# Reading a minibinder interface on ribonuclease P protein

## The starting design

The starting design is a 64-residue, three-helix minibinder against the ribonuclease P protein component of a Clostridiales bacterium.

Target: MKKTVSLCDNRRFLILYRKGRKTAASSFVLYIKPNGLSVNRLGITVGKKAVGNAVKRNRAKRVIREAYRLCEPHIKTGYDFVIASRGKTPYMKSFFVRDELSAAFEKEKIFLNS

Starting binder: HHYSEKEKNEILKEYEKIAKEAVKAGFSKEELDELGEKHFEFLDKNGFSMDEMHDVFEILFANQ

This is the structural model for those sequences.
């Protein structure tokens, strides 16, 4: 990903849960907070209650990461994102999650002007 | 520091229970933030991942 780095610090995830704007879709919950940087930072979580099997949790992360990769060229920089999987996410195609993610970014006014 | 998966699950269930009780008791945003920080300090220090912590924080901050 050219405009995004990993959100590696667990404390930054906590900040997003506490203070981020959040919007829910069928396949995820999206948390958003401005970061003051020239890049985006992306964290992906898959809670054990939502997806109890570790192999499925890893698949959910891959599906979400691919969906985000497809959206990235069309969104602004300067935001921290946390995307939390729902139970159905590991069974979904990345294009479906991408479509929901694009709609969420549009709702949050993250899209670049066309 | 060397919690088994079973021990981690037991710890997480207890923290989820505490989180649910705090929300039900009507803790303020400041009280929930403080509780979340205490939970985070213990869980992060002991090597829990964000996937493992997710449900605790989702409960604590559901109404924010």
């Amino acid at each position: 990903m050219k405009k995004t780095v990993s959100l590696c610090d667990n404390r930054r995830f906590l900040i997003l849960y506490r203070k981020g704007r959040k919007t829910a879709a069928s396949s995820f919950v999206l948390y958003i907070k401005p970061n003051g940087l020239s890049v985006n930072r992306l964290g992906i979580t898959v809670g054990k209650k939502a997806v109890g099997n570790a192999v499925k949790r890893n698949r959910a992360k891959r599906v979400i990461r691919e969906a985000y990769r497809l959206c990235e060229p069309h969104i602004k920089t300067g935001y921290d994102f946390v995307i939390a999987s729902r139970g159905k996410t590991p069974y979904m195609k990345s294009f479906f999650v991408r479509d929901e993610l694009s709609a969420a970014f549009e709702k949050e006014k993250i899209f670049l002007n066309s | 520091h060397h919690y088994s998966e079973k021990e981690k699950n037991e710890i997480l269930k207890e923290y989820e229970k505490i989180a649910k009780e705090a929300v039900k008791a009507g803790f303020s945003k400041e009280e929930l933030d403080e509780l979340g920080e205490k939970h985070f300090e213990f869980l992060d220090k002991n090597g829990f991942s964000m996937d493992e912590m997710h449900d605790v924080f989702e409960i604590l901050f559901a109404n924010q």

Binder helices 2 and 3 lay F40, M50, F57 and F61 across a patch formed by target N10, R11, F13, L14, Y17 and R18. Acidic side chains from helices 1 and 3 meet the target's loop at V46 to K49. All structures and binding effects here are computed, and only experiments could confirm them.

Each mutant is built on the incumbent, the best design so far, and compared with it.

## Helix 2 and its neighbors

Problem: Binder F40 rests on target N10, R11 and L14, and binder M50 on target N10, F13 and Y17. Is there reason to fear F40→L/M50→V?

Solution: Yes, binding is predicted to worsen sharply. L40 keeps the same partners, but V50 reaches only target F13 and T45. Valine is probably too short to span the patch.

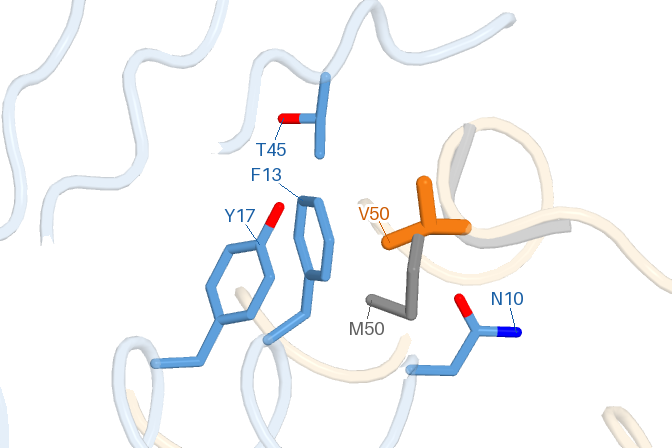
M50→V beside target N10, F13, Y17 and T45, with the old side chain gray, the new one orange and target residues blue. In every panel, a dashed line is a polar contact in that particular model; only those that persist from model to model count as bonds in the text.

Problem: Binder N9 grazes target K48, and F40 covers target N10, R11 and L14. Should we expect N9→D/F40→L to boost binding?

Solution: No, expect a decline. D9 gains a salt bridge to target K48, and L40 keeps its partners. Both leucine mutants fall short, suggesting that the broader ring matters.

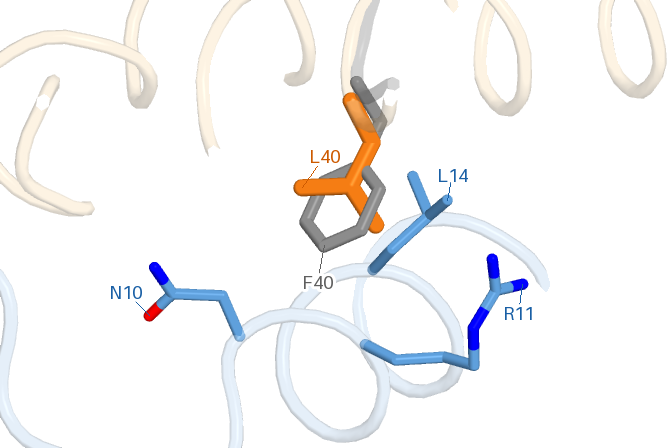
F40→L beside target N10, R11 and L14.

Problem: Neither H39 nor E41 of the binder touches the target steadily. What is the verdict on H39→M/E41→N?

Solution: Beneficial, by prediction, and this mutant becomes the incumbent. N41 hydrogen-bonds to target R11, and binder Q64 settles against target R18. The new bond may help, though M39, still without steady contact, could contribute indirectly.

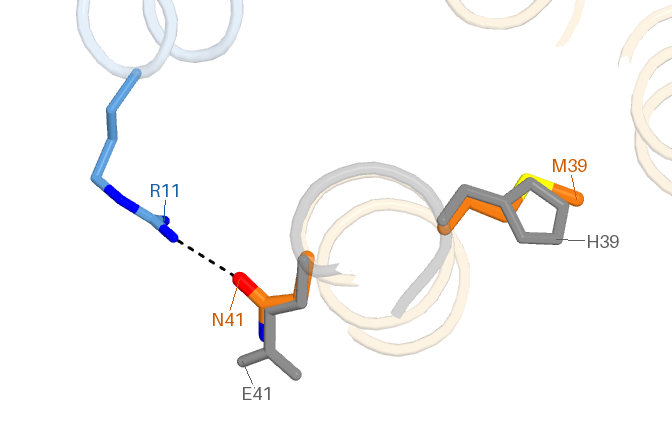
H39→M/E41→N with target R11.

## Helix 3 and the target's tyrosine

Problem: Binder F48 brushes target N10, while H54 hydrogen-bonds to target Y17 and lies against it and G47. Is predicted binding better or worse after F48→Y/H54→R?

Solution: Much worse. Y48 makes a backbone hydrogen bond to target N10. R54 bonds to the backbone of target T45 and S85 but abandons Y17. A long cation may suit this basic surface poorly.

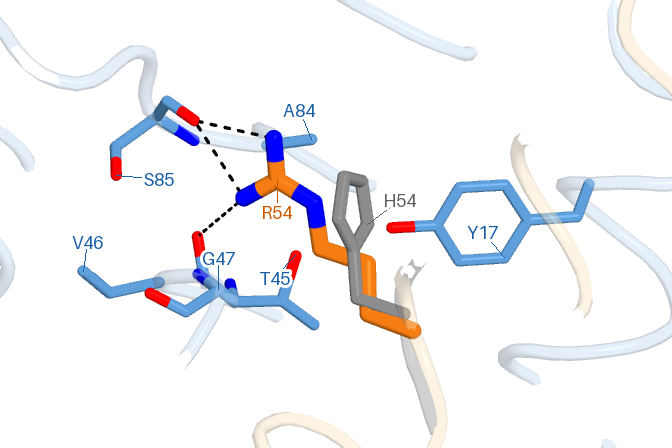
H54→R among target Y17, T45, V46, G47, A84 and S85.

Problem: Binder D55 leans on target K49, and F57 on target L14 and Y17. Would D55→N/F57→W lose grip in the model?

Solution: Yes, its predicted grip loosens greatly. N55 only skims target G47 and K49, and W57 loses target L14. Either the missing charge or the bulkier ring could be responsible.

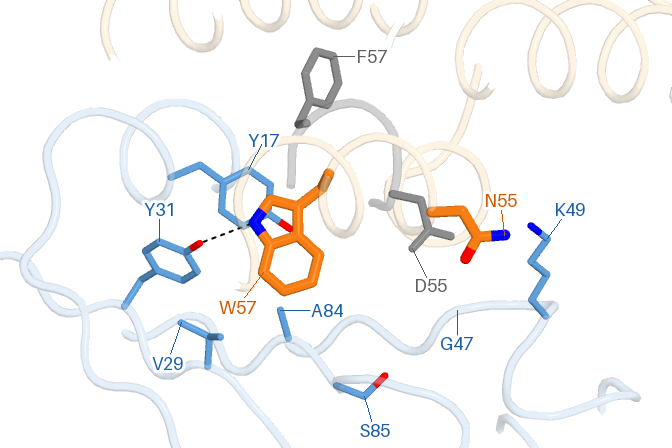
D55→N/F57→W with target Y17, V29, Y31, G47, K49, A84 and S85.

Problem: Binder E16 forms a salt bridge with target K49, and H54 engages target Y17 and G47. Does E16→I/H54→N strengthen or weaken the modelled complex?

Solution: It weakens it considerably. I16 loses the bridge. N54 keeps the hydrogen bond to target Y17 but no longer packs against it, hinting that the bond alone cannot replace histidine's ring.

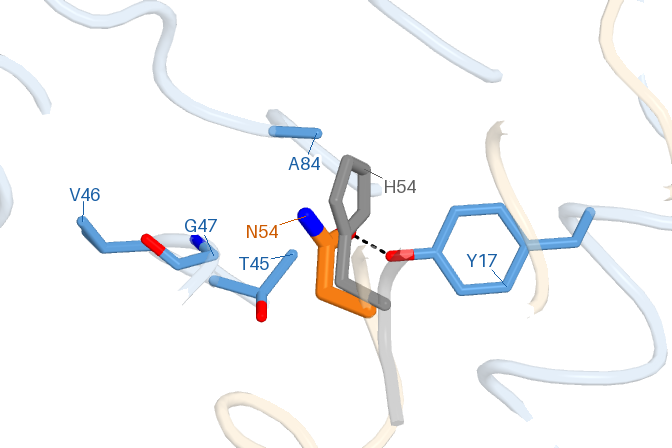
H54→N among target Y17, T45, V46, G47 and A84.

## The hydrophobic patch and its rim

Problem: Binder D33 pairs with target R18, and M50 spans target N10, F13 and Y17. Should D33→F/M50→Q worry us?

Solution: Yes, a steep drop in binding is predicted. F33 trades the salt bridge for packing. Q50 touches target F13 and hydrogen-bonds to Y17, but a polar amide probably fits this greasy spot badly.

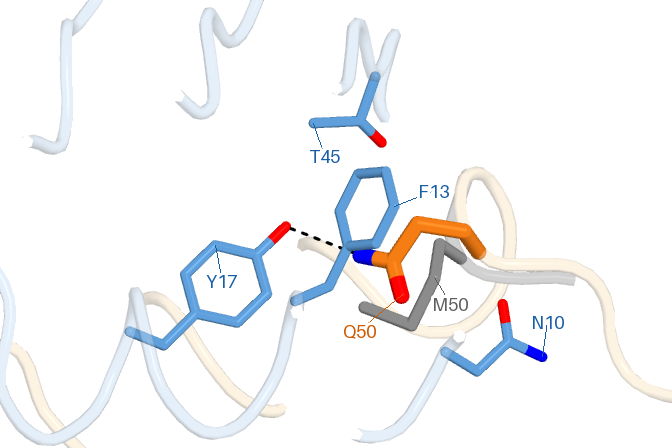
M50→Q beside target N10, F13, Y17 and T45.

Problem: Binder D44 hydrogen-bonds to target N10, and M50 touches target N10, F13 and Y17. Is a boost likely from D44→T/M50→L?

Solution: No, expect a large decline. T44 loses the hydrogen bond and L50 loses target Y17. Both side chains seem to lack the necessary reach.

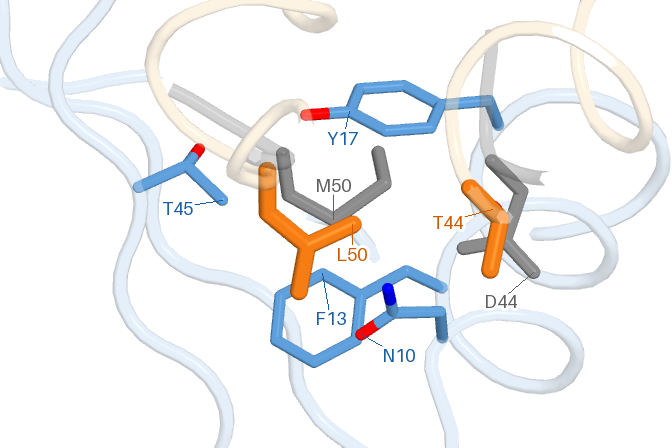
D44→T/M50→L with target N10, F13, Y17 and T45.

Problem: Binder D33 pairs with target R18, and F57 sits on target L14 and Y17. How does D33→W/F57→W fare?

Solution: It is predicted to be highly detrimental. W33 lies against target R18 without the charge pairing, while W57 keeps both partners. Two poor mutants now share W57, casting suspicion on its bulk without proving the case.

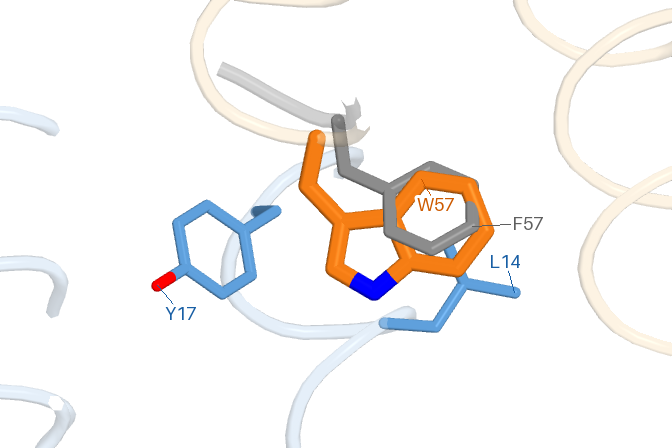
F57→W beside target L14 and Y17.

## The lysine loop and the binder's tail

Problem: Binder D51 hydrogen-bonds to the backbone of target V46 and forms a salt bridge with target K61. Binder Q64 bonds to the backbone of target Y17, K19 and G20 and rests on R18. Better or worse after D51→F/Q64→L?

Solution: Far worse, the model says. F51 merely packs against target T45 and K61, and L64 has no steady contact. Nonpolar side chains cannot make the lost bonds, which likely explains the drop.

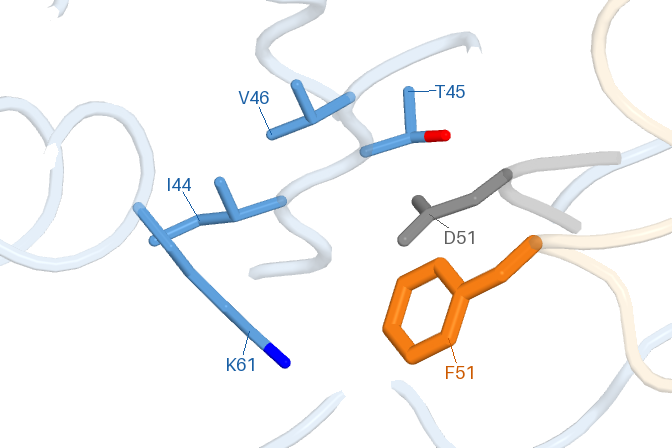
D51→F among target I44, T45, V46 and K61.

Problem: Binder E16 pairs with target K49, and the backbone of A62 bonds to target K22. Would E16→R/A62→S loosen the predicted grip?

Solution: No, it stays about the same, and the incumbent remains. R16 lies against target K49 despite their like charges, and S62 scarcely meets target K22. Both original contacts appear dispensable, though binder K20 also leaves target K49, perhaps offsetting some repulsion.

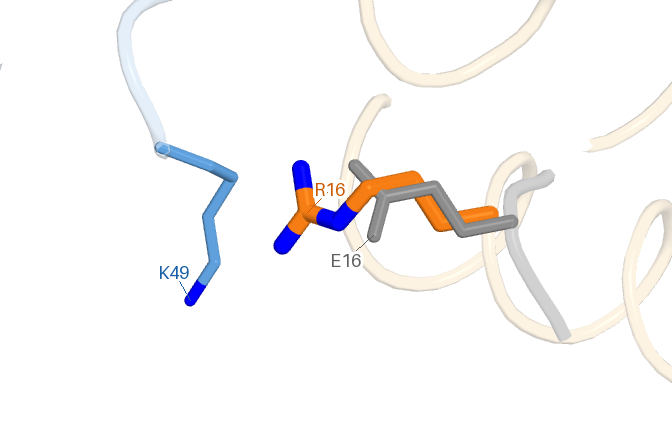
E16→R beside target K49.

## Across helices 2 and 3

Problem: Binder F40 covers target N10, R11 and L14, and D55 touches target K49. Does F40→T/D55→E strengthen or weaken the modelled complex?

Solution: It weakens it markedly. E55 still meets target K49, but T40 retains only target L14, again suggesting that position 40 needs a broad side chain.

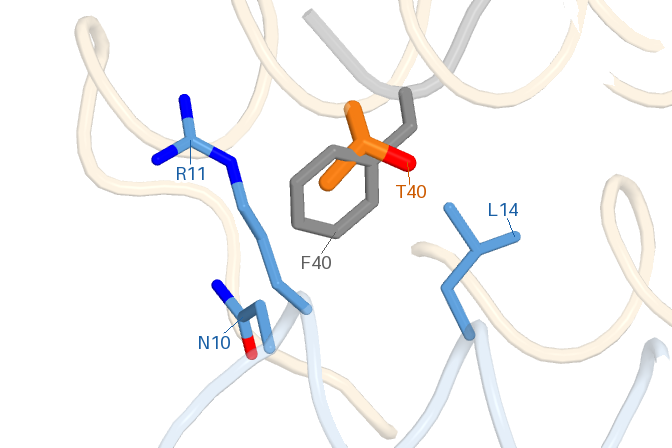
F40→T beside target N10, R11 and L14.

Problem: Binder M50 contacts target N10, F13 and Y17, and A62 makes a backbone bond to target K22. Is M50→L/A62→M cause for concern?

Solution: Yes, binding is predicted to suffer badly. M62 exchanges that bond for packing on target Y17 and Y31. L50 again misses target Y17, a plausible recurring cost.

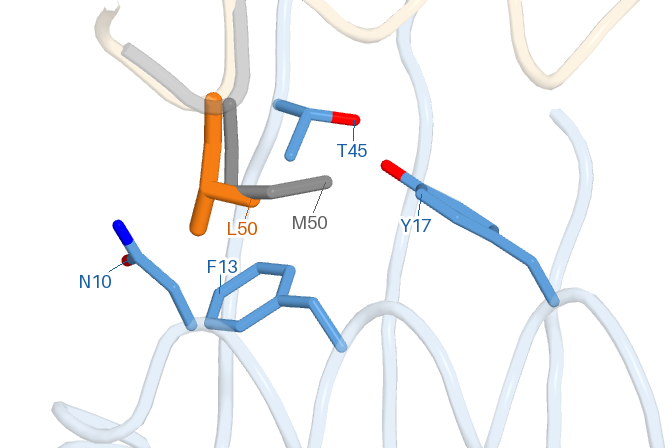
M50→L beside target N10, F13, Y17 and T45.

Problem: Binder D44 bonds to target N10, and H54 engages target Y17 and G47. Should we expect a gain from D44→N/H54→A?

Solution: No, expect a severe decline. N44 preserves its hydrogen bond, whereas A54 hardly reaches target Y17, T45 or G47. The missing ring is the likelier cause.

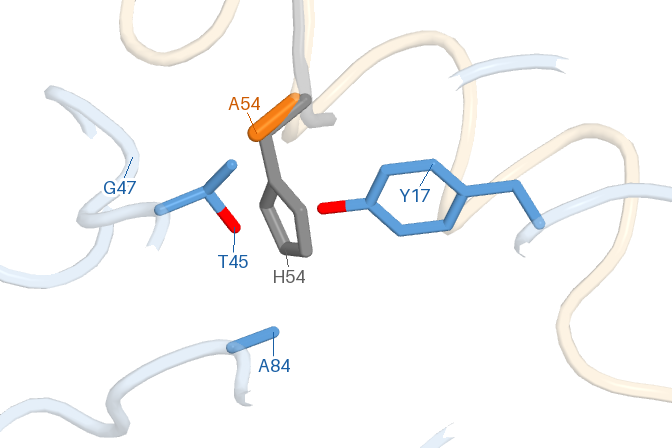
H54→A among target Y17, T45, G47 and A84.

Problem: Binder D44 bonds to target N10, and E58 skims target Y17, V29 and Y31. What is the verdict on D44→N/E58→A?

Solution: Beneficial in the model, making this the new incumbent. N44 keeps its bond, A58 makes little contact, and binder F61 gains a backbone bond to target K22. Removing an unpaired charge near nonpolar residues may help. N44 is evidently tolerated, which further implicates A54 in the previous mutant.

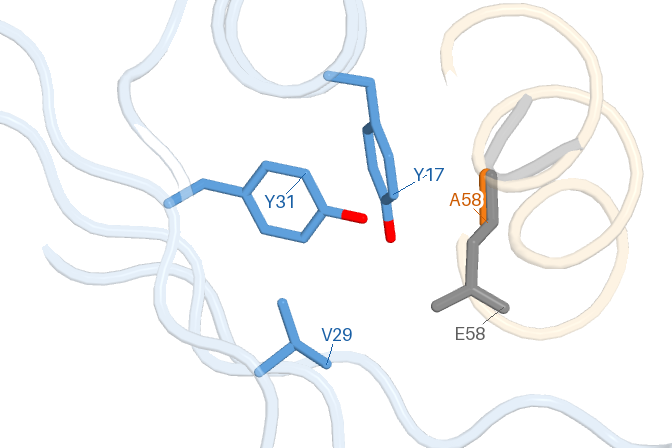
E58→A beside target Y17, V29 and Y31.

Problem: Binder D55 touches target K49, while F61 lies on target Y17 and R18 and bonds through its backbone to K22. Is predicted binding better or worse after D55→E/F61→Q?

Solution: Much worse. Both new residues keep the old partners, so the contacts do not explain the loss.

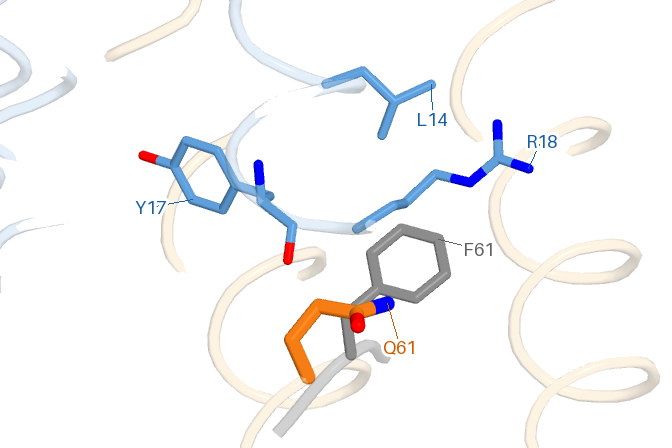
F61→Q beside target L14, Y17 and R18.

Problem: Binder E31 has no steady target contact, and M50 spans target N10, F13 and Y17. Would E31→Q/M50→F lose grip in the model?

Solution: No, its predicted grip tightens, and it becomes the incumbent. F50 keeps all three partners and adds target L14, while Q31 stays clear. The ring probably fills the patch more fully, although the swaps are not tested separately.

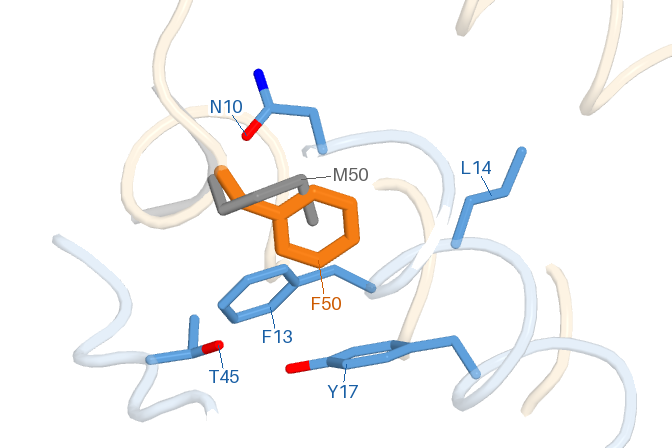
M50→F among target N10, F13, L14, Y17 and T45.

Problem: Binder D33 now rests on target R18, and H54 bonds to target Y17 while packing against it, T45 and G47. Does D33→L/H54→R strengthen or weaken the modelled complex?

Solution: It weakens it substantially. L33 still touches target R18. R54 bonds to target T45 but again leaves Y17, as does binder F61. Losing hold of that tyrosine is a likely cause.

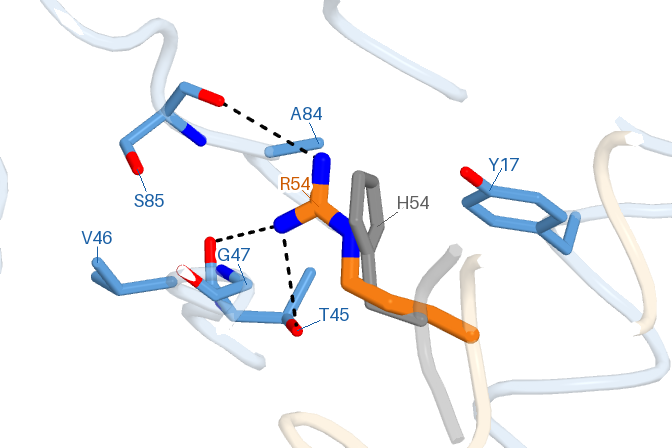
H54→R among target Y17, T45, V46, G47, A84 and S85.

## What this target wants

The best design carries E31→Q/H39→M/E41→N/D44→N/M50→F/E58→A. It is predicted to bind far better than the start, with a confidently modelled interface.

Final binder: HHYSEKEKNEILKEYEKIAKEAVKAGFSKEQLDELGEKMFNFLNKNGFSFDEMHDVFAILFANQ

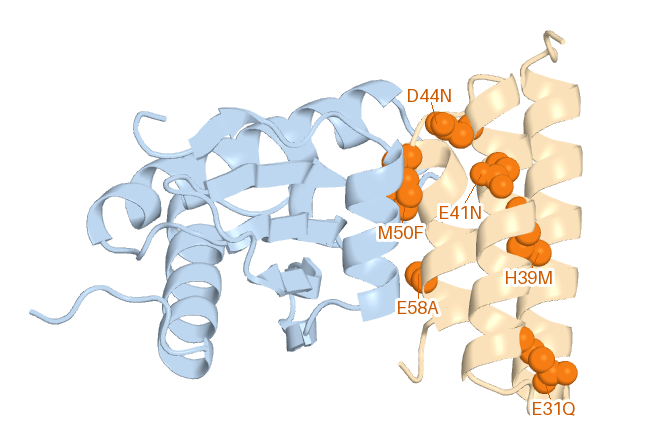
The final complex, with the target pale blue, the binder pale orange and side chains that differ from the start as orange spheres.

Because swaps come in pairs, single-position lessons are inferences. The predictions favor phenylalanines at binder positions 40, 50, 57 and 61, covering the patch around target F13, L14 and Y17. They favor histidine at 54, which both packs against target Y17 and hydrogen-bonds to it.

Around that core, they favor aspartates at binder 51 and 55 facing the target's lysine loop, asparagines at 41 and 44 for target R11 and N10, and alanine at 58. Binder position 16 appears tolerant.

They disfavor smaller or polar replacements for the phenylalanines, valine, leucine or glutamine at 50, tryptophan at 57, and every replacement tried at 54 and 55. Hydrophobic side chains at binder 33, 51 and 64 also appear only in mutants with much weaker predicted binding.